Variants of a minibinder against a Lentibacillus DUF3889 domain-containing protein

Target sequence: MNNVDSQFFEEHYRQQTINGQATWTEGGAVTKCGIPWSTNQYMTVAVGTNSLYQCGQMLKVRNPATSREILVTVVDETPGYSQNQINLHRKAFEALGVNLQQGIMNVKITPVHDFTQKKWGKYLMDIAKTAYPLYRVDEYNFIDKTQISPEQTKETYEYVLQSSQDRFTVQGAVLYNPKNDRVLSFNMSEK

Starting binder sequence: MEDITLEVYLKKNEIMIVRKSSDDKIEYVFSSDFIFEPDDKVTDRVENYFETKFGRIKIILETID

This is the structural model for those sequences.
């Protein structure tokens, strides 16, 4: 079991993790957020009415007892739940590795912040993962962001790739127009 | 080692990467969430090559509005 993509989010955005509890529900046909419970194959959650987690926000939920981790989308509300209480769809609850009869589990809850500052790092990471399919990304490092002009920004990242047999670093850079997300060029090189 | 091609497709909320062998056969498909929200409808194609210890890789990026 490996959660490398989730670790990248934690390392990059300095996530605010809280300890909480998760229950489960079958959900319903109508949700407060207008987002169906079936979203992402039922990787969905309801939160308290006064929760700081907003409709459509993604949460990383980890069961420390099983070390399993999922990403869920906020689709509904559960009245009376506090900030540290969440109500997972049954399938999301089961994915965390506990029997439904427990009814409740301790979880670590980490909001997934905006991807925008990490998008080009993820772009180059996904290229690296596909270029080196026998390797996992063991480390992810932001190196530099330079605005060359109003229409040209360069971002540079490094990825430590690990297999059973070796470990090495790839540096990647993307040049893009920040006003419209147009990629002008990109490169990768092994260090 | 034979040349490899990666075809990278940026779609709304998705990245898809198709890894192809030198004879144009699909070896592997990767996809994941990706936030791609251009201001304008932009269709573009960017190509580059890079050398790896396993051979040269051609990368083709296509953006889809």
């Amino acid at each position: 079991m490996n959660n490398v993509d989730s670790q990248f989010f934690e390392e990059h955005y300095r996530q605010q993790t809280i300890n909480g509890q998760a229950t489960w529900t079958e959900g319903g046909a109508v949700t407060k957020c207008g987002i169906p419970w079936s979203t992402n194959q039922y990787m969905t959650v309801a939160v308290g009415t006064n929760s700081l987690y907003q409709c459509g926000q993604m949460l990383k939920v980890r069961n420390p007892a099983t070390s399993r981790e999922i990403l869920v989308t906020v689709v509904d509300e559960t009245p009376g739940y506090s900030q540290n209480q969440i109500n997972l769809h049954r399938k999301a609850f089961e994915a965390l590795g506990v029997n439904l009869q427990q009814g409740i589990m301790n979880v670590k809850i980490t909001p997934v912040h905006d991807f925008t500052q990490k998008k080009w790092g993820k772009y180059l990471m996904d290229i690296a993962k596909t270029a080196y399919p026998l390797y996992r990304v063991d480390e992810y490092n932001f190196i530099d962001k330079t605005q060359i002009s109003p229409e040209q920004t360069k971002e540079t990242y490094e990825y430590v790739l690990q297999s059973s047999q070796d470990r090495f670093t790839v540096q990647g850079a993307v040049l893009y127009n920040p006003k419209n997300d147009r990629v002008l060029s990109f490169n990768m090189s092994e260090k | 080692m034979e040349d490899i091609t990666l075809e990278v497709y940026l779609k709304k909320n998705e990245i898809m990467i198709v890894r192809k062998s030198s004879d144009d056969k699909i070896e592997y498909v990767f996809s994941s969430d990706f936030i791609f929200e251009p201001d304008d409808k932009v269709t573009d194609r960017v190509e580059n090559y890079f050398e790896t210890k396993f051979g040269r890789i051609k990368i083709i990026l296509e953006t889809i509005d």

All structures and effects described here were computed from predicted binding interfaces, not measured.

1. The binder mutation p.Thr52His ranked far worse than the starting design and was dropped. Thr52, in a loop, had rested against target Tyr132, whereas the variant could not be placed reliably on the target. The larger imidazole may have been hard to accommodate.

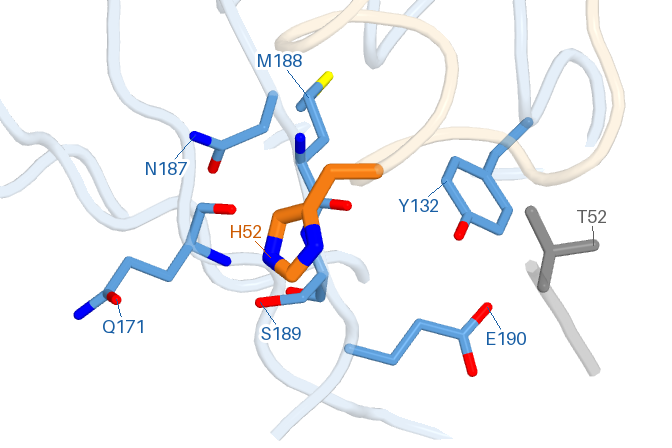
p.Thr52His overlaid on the earlier pose near target Tyr132 and Met188, with the old side chain gray, the new one orange and target residues blue. Each close-up shows one of several predicted models, with close polar atoms joined by dashes; the text goes by what most predictions agree on, which may be fewer bonds.

2. With p.Glu51Lys, the design was predicted to bind far worse, and the starting sequence was retained. Glu51 in strand 4 had only grazed target Glu190, and the charge reversal left no dependable binding pose. So slight a contact did not explain the loss.

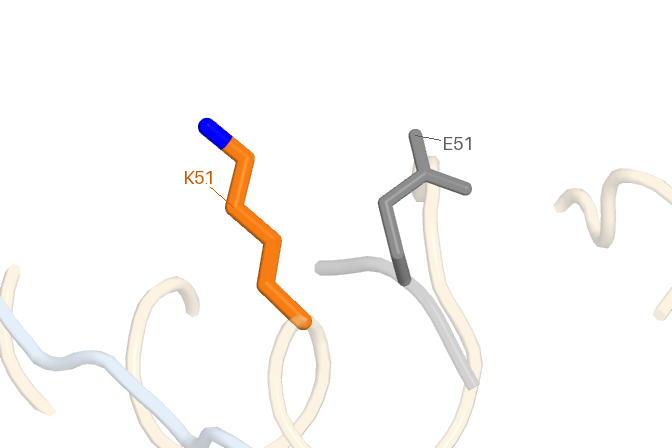
p.Glu51Lys overlaid on the earlier pose, with no target residue close enough to be drawn.

3. The p.Phe30Tyr variant outperformed the starting design in silico and became the best design so far. In strand 3, tyrosine preserved phenylalanine's packing against target Asp126, added a hydrogen bond to it and reached target Thr130. The hydroxyl probably suited the neighboring carboxylate. Binder Tyr28 and Phe50 also gained contacts with target Pro133 and Val170, respectively.

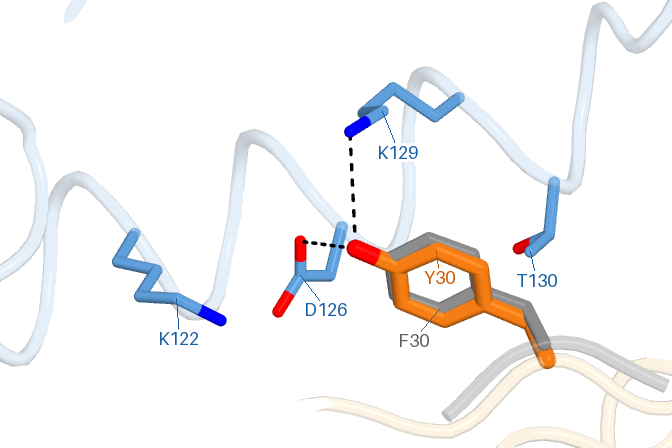
p.Phe30Tyr with target Lys122, Asp126, Lys129 and Thr130.

4. Introducing p.Phe50Leu left the ranking about the same, and Phe50 was kept. Its ring, on strand 4, had touched target Ala131, Tyr132, Val170, Met188, Ser189 and Glu190. Leucine held only Tyr132 and Met188, which apparently sufficed. Elsewhere, binder Ile35 gained a backbone hydrogen bond to target Lys119, and binder Lys53 stopped packing against target Glu190.

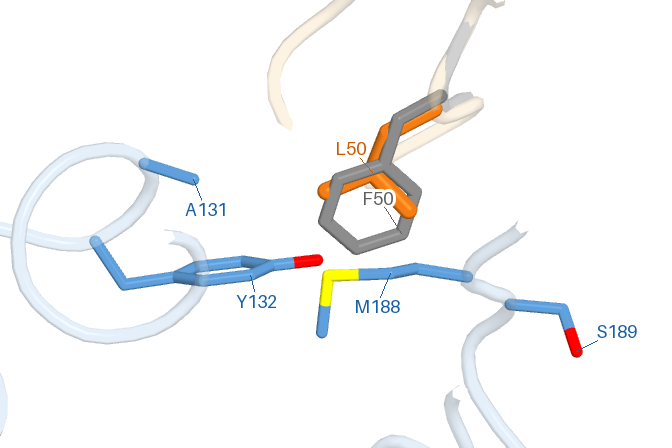
p.Phe50Leu near target Tyr132 and Met188, with the old binder overlaid on the new pose.

5. The mutation p.Asn48Ser was predicted to stabilize the complex and was carried forward. Like asparagine, serine hydrogen-bonded from strand 4 to the backbone of target Phe186, but it also packed against that residue. Binder Ile59 gained contact with target Ile127, suggesting that the shorter polar side chain allowed a closer fit.

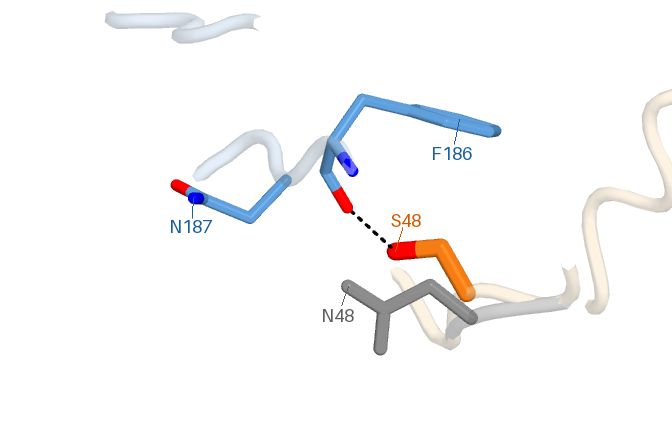
p.Asn48Ser near target Phe186 and Asn187, with the old binder overlaid on the new pose.

6. The p.Phe50Val variant underperformed the best design so far in silico and was set aside. Of the ring's broad contacts, valine retained only target Met188, and binder Val8 lost target Ile127. Unlike leucine, the short, branched valine missed target Tyr132, so this position appeared to need a longer hydrophobic side chain.

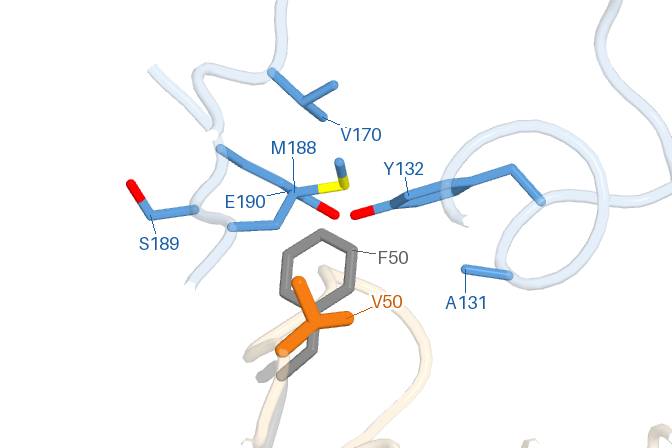
p.Phe50Val with target Ala131, Tyr132, Val170 and Met188.

7. Predicted binding was essentially unchanged by p.Asp40Tyr, which was not adopted. Neither side chain made a lasting target contact from this binder loop, which probably explained why exchanging a charge for an aromatic ring mattered little.

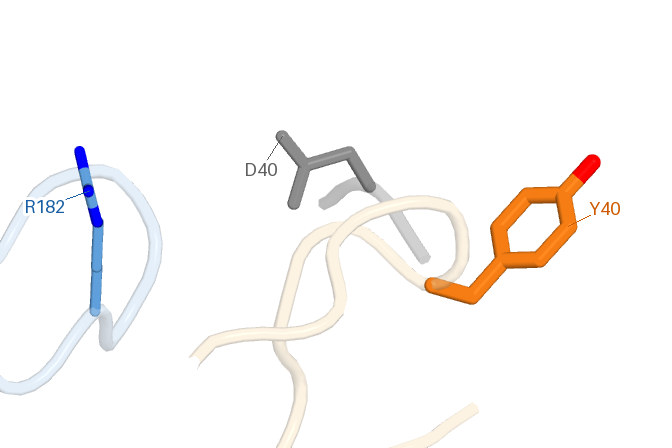
p.Asp40Tyr with target Arg182.

8. The p.Ile35Glu variant ranked better and became the best design so far. Both residues made the same backbone hydrogen bond from a binder loop to target Lys119, so the contacts did not account for the gain. A carboxylate may have suited the solvent or the nearby target lysines better than a hydrophobic group did.

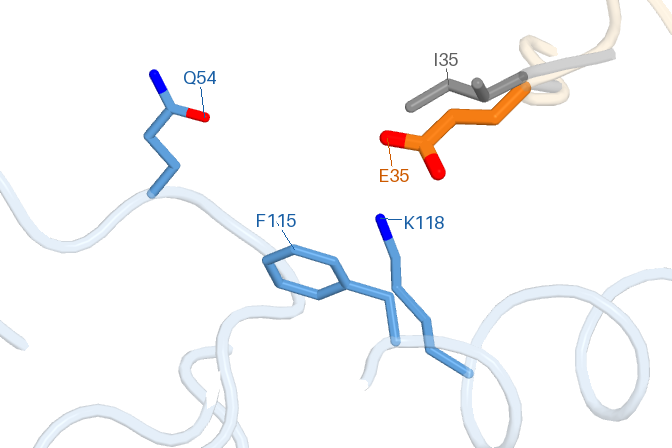
p.Ile35Glu with target Gln54, Phe115 and Lys118.

9. With p.Ile15Leu, the design performed comparably in silico, and Ile15 was retained. Isoleucine in strand 2 had lain against target Tyr123 and Asp126, while its isomer touched only Tyr123. A hydrogen bond gained between binder Ser32 and target Asp126 may have offset the reduced packing.

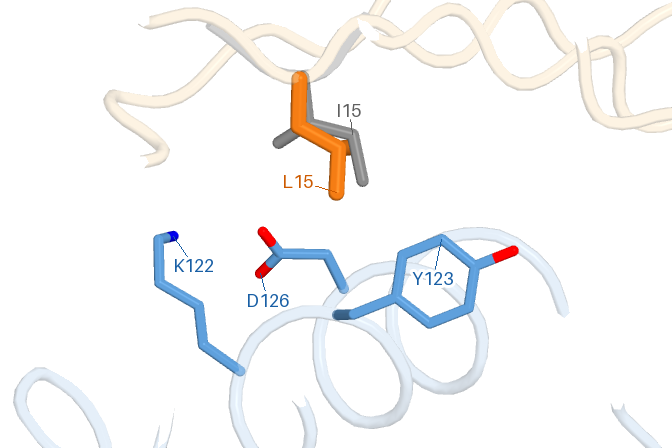
p.Ile15Leu with target Lys122, Tyr123 and Asp126.

10. The mutation p.Lys53Asn was predicted to destabilize the complex and was dropped. This loop lysine had formed a salt bridge with target Asp166 and packed against target Phe168 and Glu190. Asparagine preserved only the backbone hydrogen bond to Glu190. Binder Tyr30, Phe50 and Phe54 also lost their respective contacts with target Thr130, Ala131 and Tyr135, so the decline could not be assigned to any one interaction.

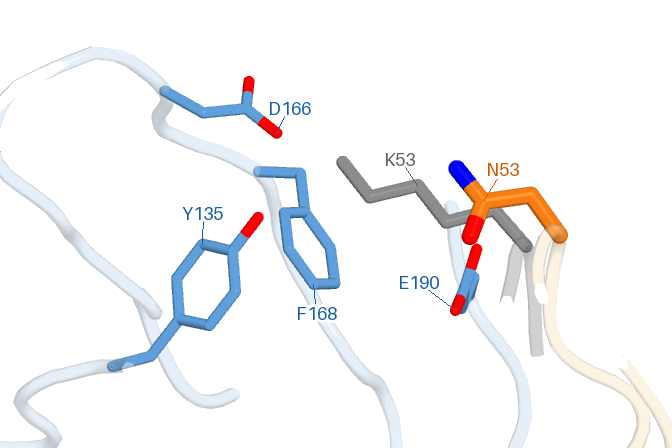
p.Lys53Asn with target Tyr135, Asp166, Phe168 and Glu190.

11. The p.Phe54Tyr variant ranked about level with the best design so far and was not kept. Either ring, projecting from a loop, rested against target Tyr132 and Tyr135. Tyrosine added a hydrogen bond to Tyr135, while binder Val42 lost contact with target Arg182. The new bond may merely have replaced one to water.

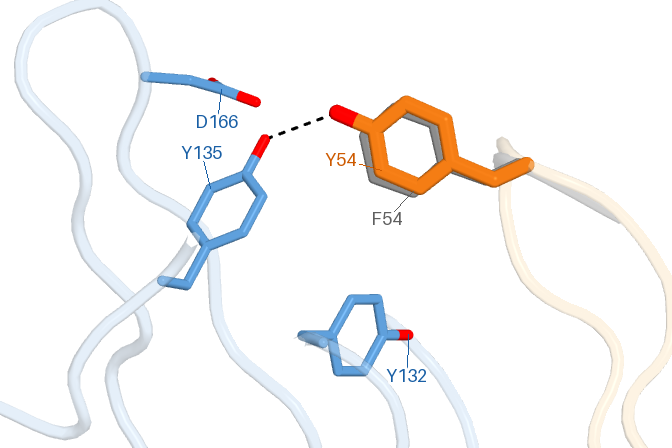
p.Phe54Tyr with target Tyr132, Tyr135 and Asp166.

12. Introducing p.Lys53Gly had little effect on predicted binding, and Lys53 stayed. Like asparagine, glycine kept only the backbone hydrogen bond to target Glu190, and binder Phe50 and Phe54 again lost target Ala131 and Tyr135. The salt bridge therefore seemed dispensable. Glycine's flexibility may have suited the loop better than asparagine did, and here binder Tyr30 remained against target Thr130.

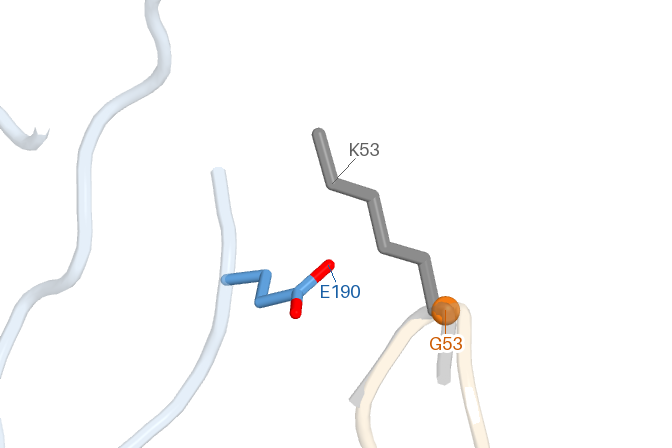
p.Lys53Gly near target Glu190, with the old binder overlaid on the new pose.

13. The p.Ile17Val variant was predicted to bind worse and was discarded. From strand 2, isoleucine had spanned Asp126, Ile127 and Thr130 on the target helix. Valine reached only Thr130, which binder Tyr30 no longer touched. Shortening the side chain probably loosened the packing between sheet and helix.

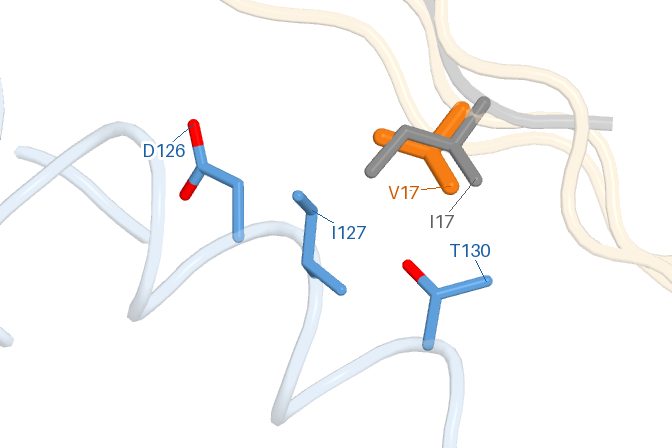
p.Ile17Val with target Asp126, Ile127 and Thr130.

14. With p.Ser32Arg, the design underperformed in silico, so Ser32 was retained. Arginine exchanged the strand 3 serine's hydrogen bond to target Lys122 for packing and a salt bridge with target Asp126. Binder Phe36 gained contact with target Asp181, but binder Asp33 lost its backbone hydrogen bond to Lys122, and binder Val8 lost target Ile127. The bulky cation may have displaced Lys122 at a cost the salt bridge did not repay.

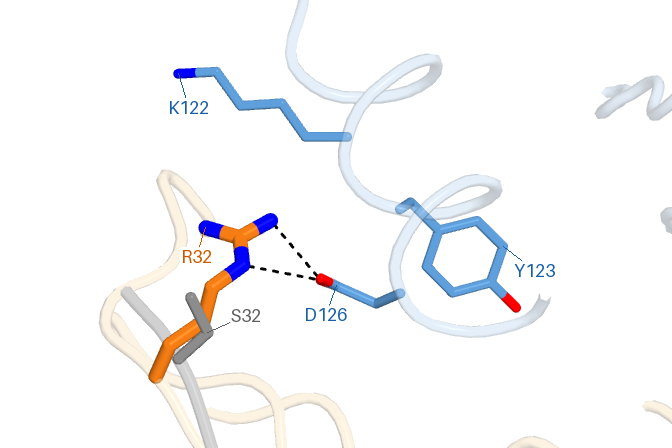
p.Ser32Arg with target Lys122, Tyr123 and Asp126.

15. The mutation p.Phe36Tyr was roughly neutral in silico and was not carried forward. The loop phenylalanine had only brushed target Lys119 and Asp181, whereas tyrosine settled against Asp181. This contact was presumably too peripheral to matter.

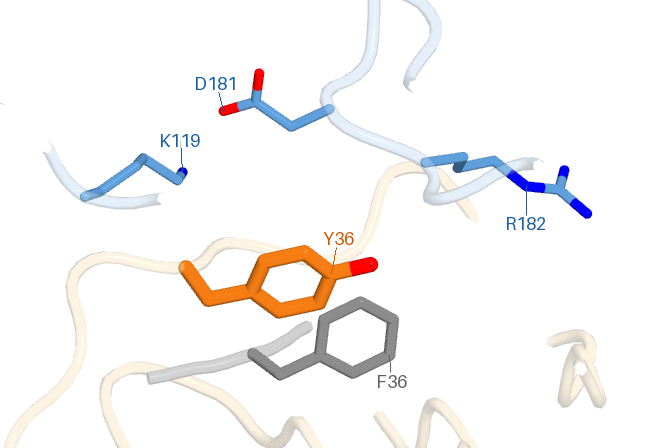
p.Phe36Tyr with target Lys119, Asp181 and Arg182.

16. The p.Leu10Phe variant ranked worse and was set aside. In strand 1, phenylalanine maintained leucine's contact with target Tyr123 and also reached target Trp120. However, binder Val8 and Val42 lost target Ile127 and Arg182, respectively, suggesting that the larger ring disturbed the fit elsewhere.

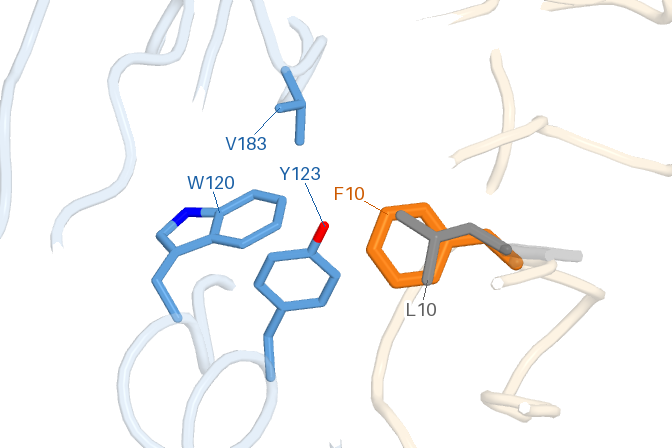
p.Leu10Phe with target Trp120, Tyr123 and Val183.

The best design overall combined p.Phe30Tyr, p.Ile35Glu and p.Asn48Ser. It ranked far better than the starting design, and its interface was predicted with confidence.

Final binder sequence: MEDITLEVYLKKNEIMIVRKSSDDKIEYVYSSDFEFEPDDKVTDRVESYFETKFGRIKIILETID

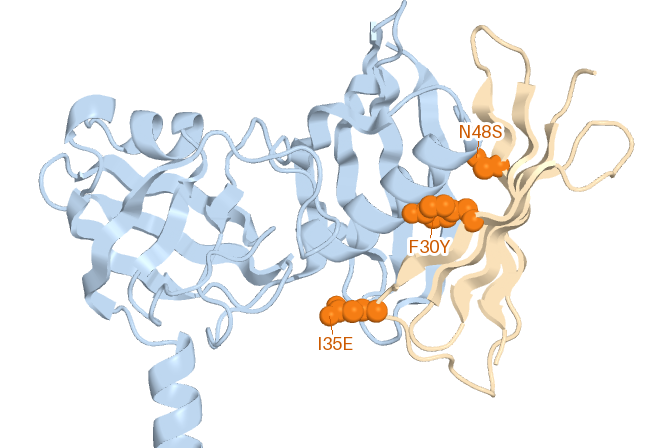
The final complex, with the target pale blue, the binder pale orange and side chains that differ from the start as orange spheres.

The predictions favored a binder sheet with a closely fitted hydrophobic face. Binder Leu6, Val8, Leu10, Ile15 and Ile17, with loop residue Phe34, covered the target helix around Tyr123, Ile127 and Thr130. Binder Val46, Phe50, Ile59 and Leu61 met the target strand bearing Phe186 and Met188. Within the binder, position 17 favored isoleucine over valine, position 50 accepted phenylalanine or leucine, and position 54 took either aromatic ring tested.

Among polar groups, the models preferred binder Tyr30 bonding to target Asp126, small serines at positions 32 and 48 facing target Lys122 and the Phe186 backbone, and glutamate at position 35. They disfavored valine at binder positions 17 and 50, the bulkier Phe10 and Arg32, Asn53, and especially Lys51 and His52. An added hydrogen bond or salt bridge did not by itself ensure better predicted binding, and the favored mutations left the surrounding contacts intact.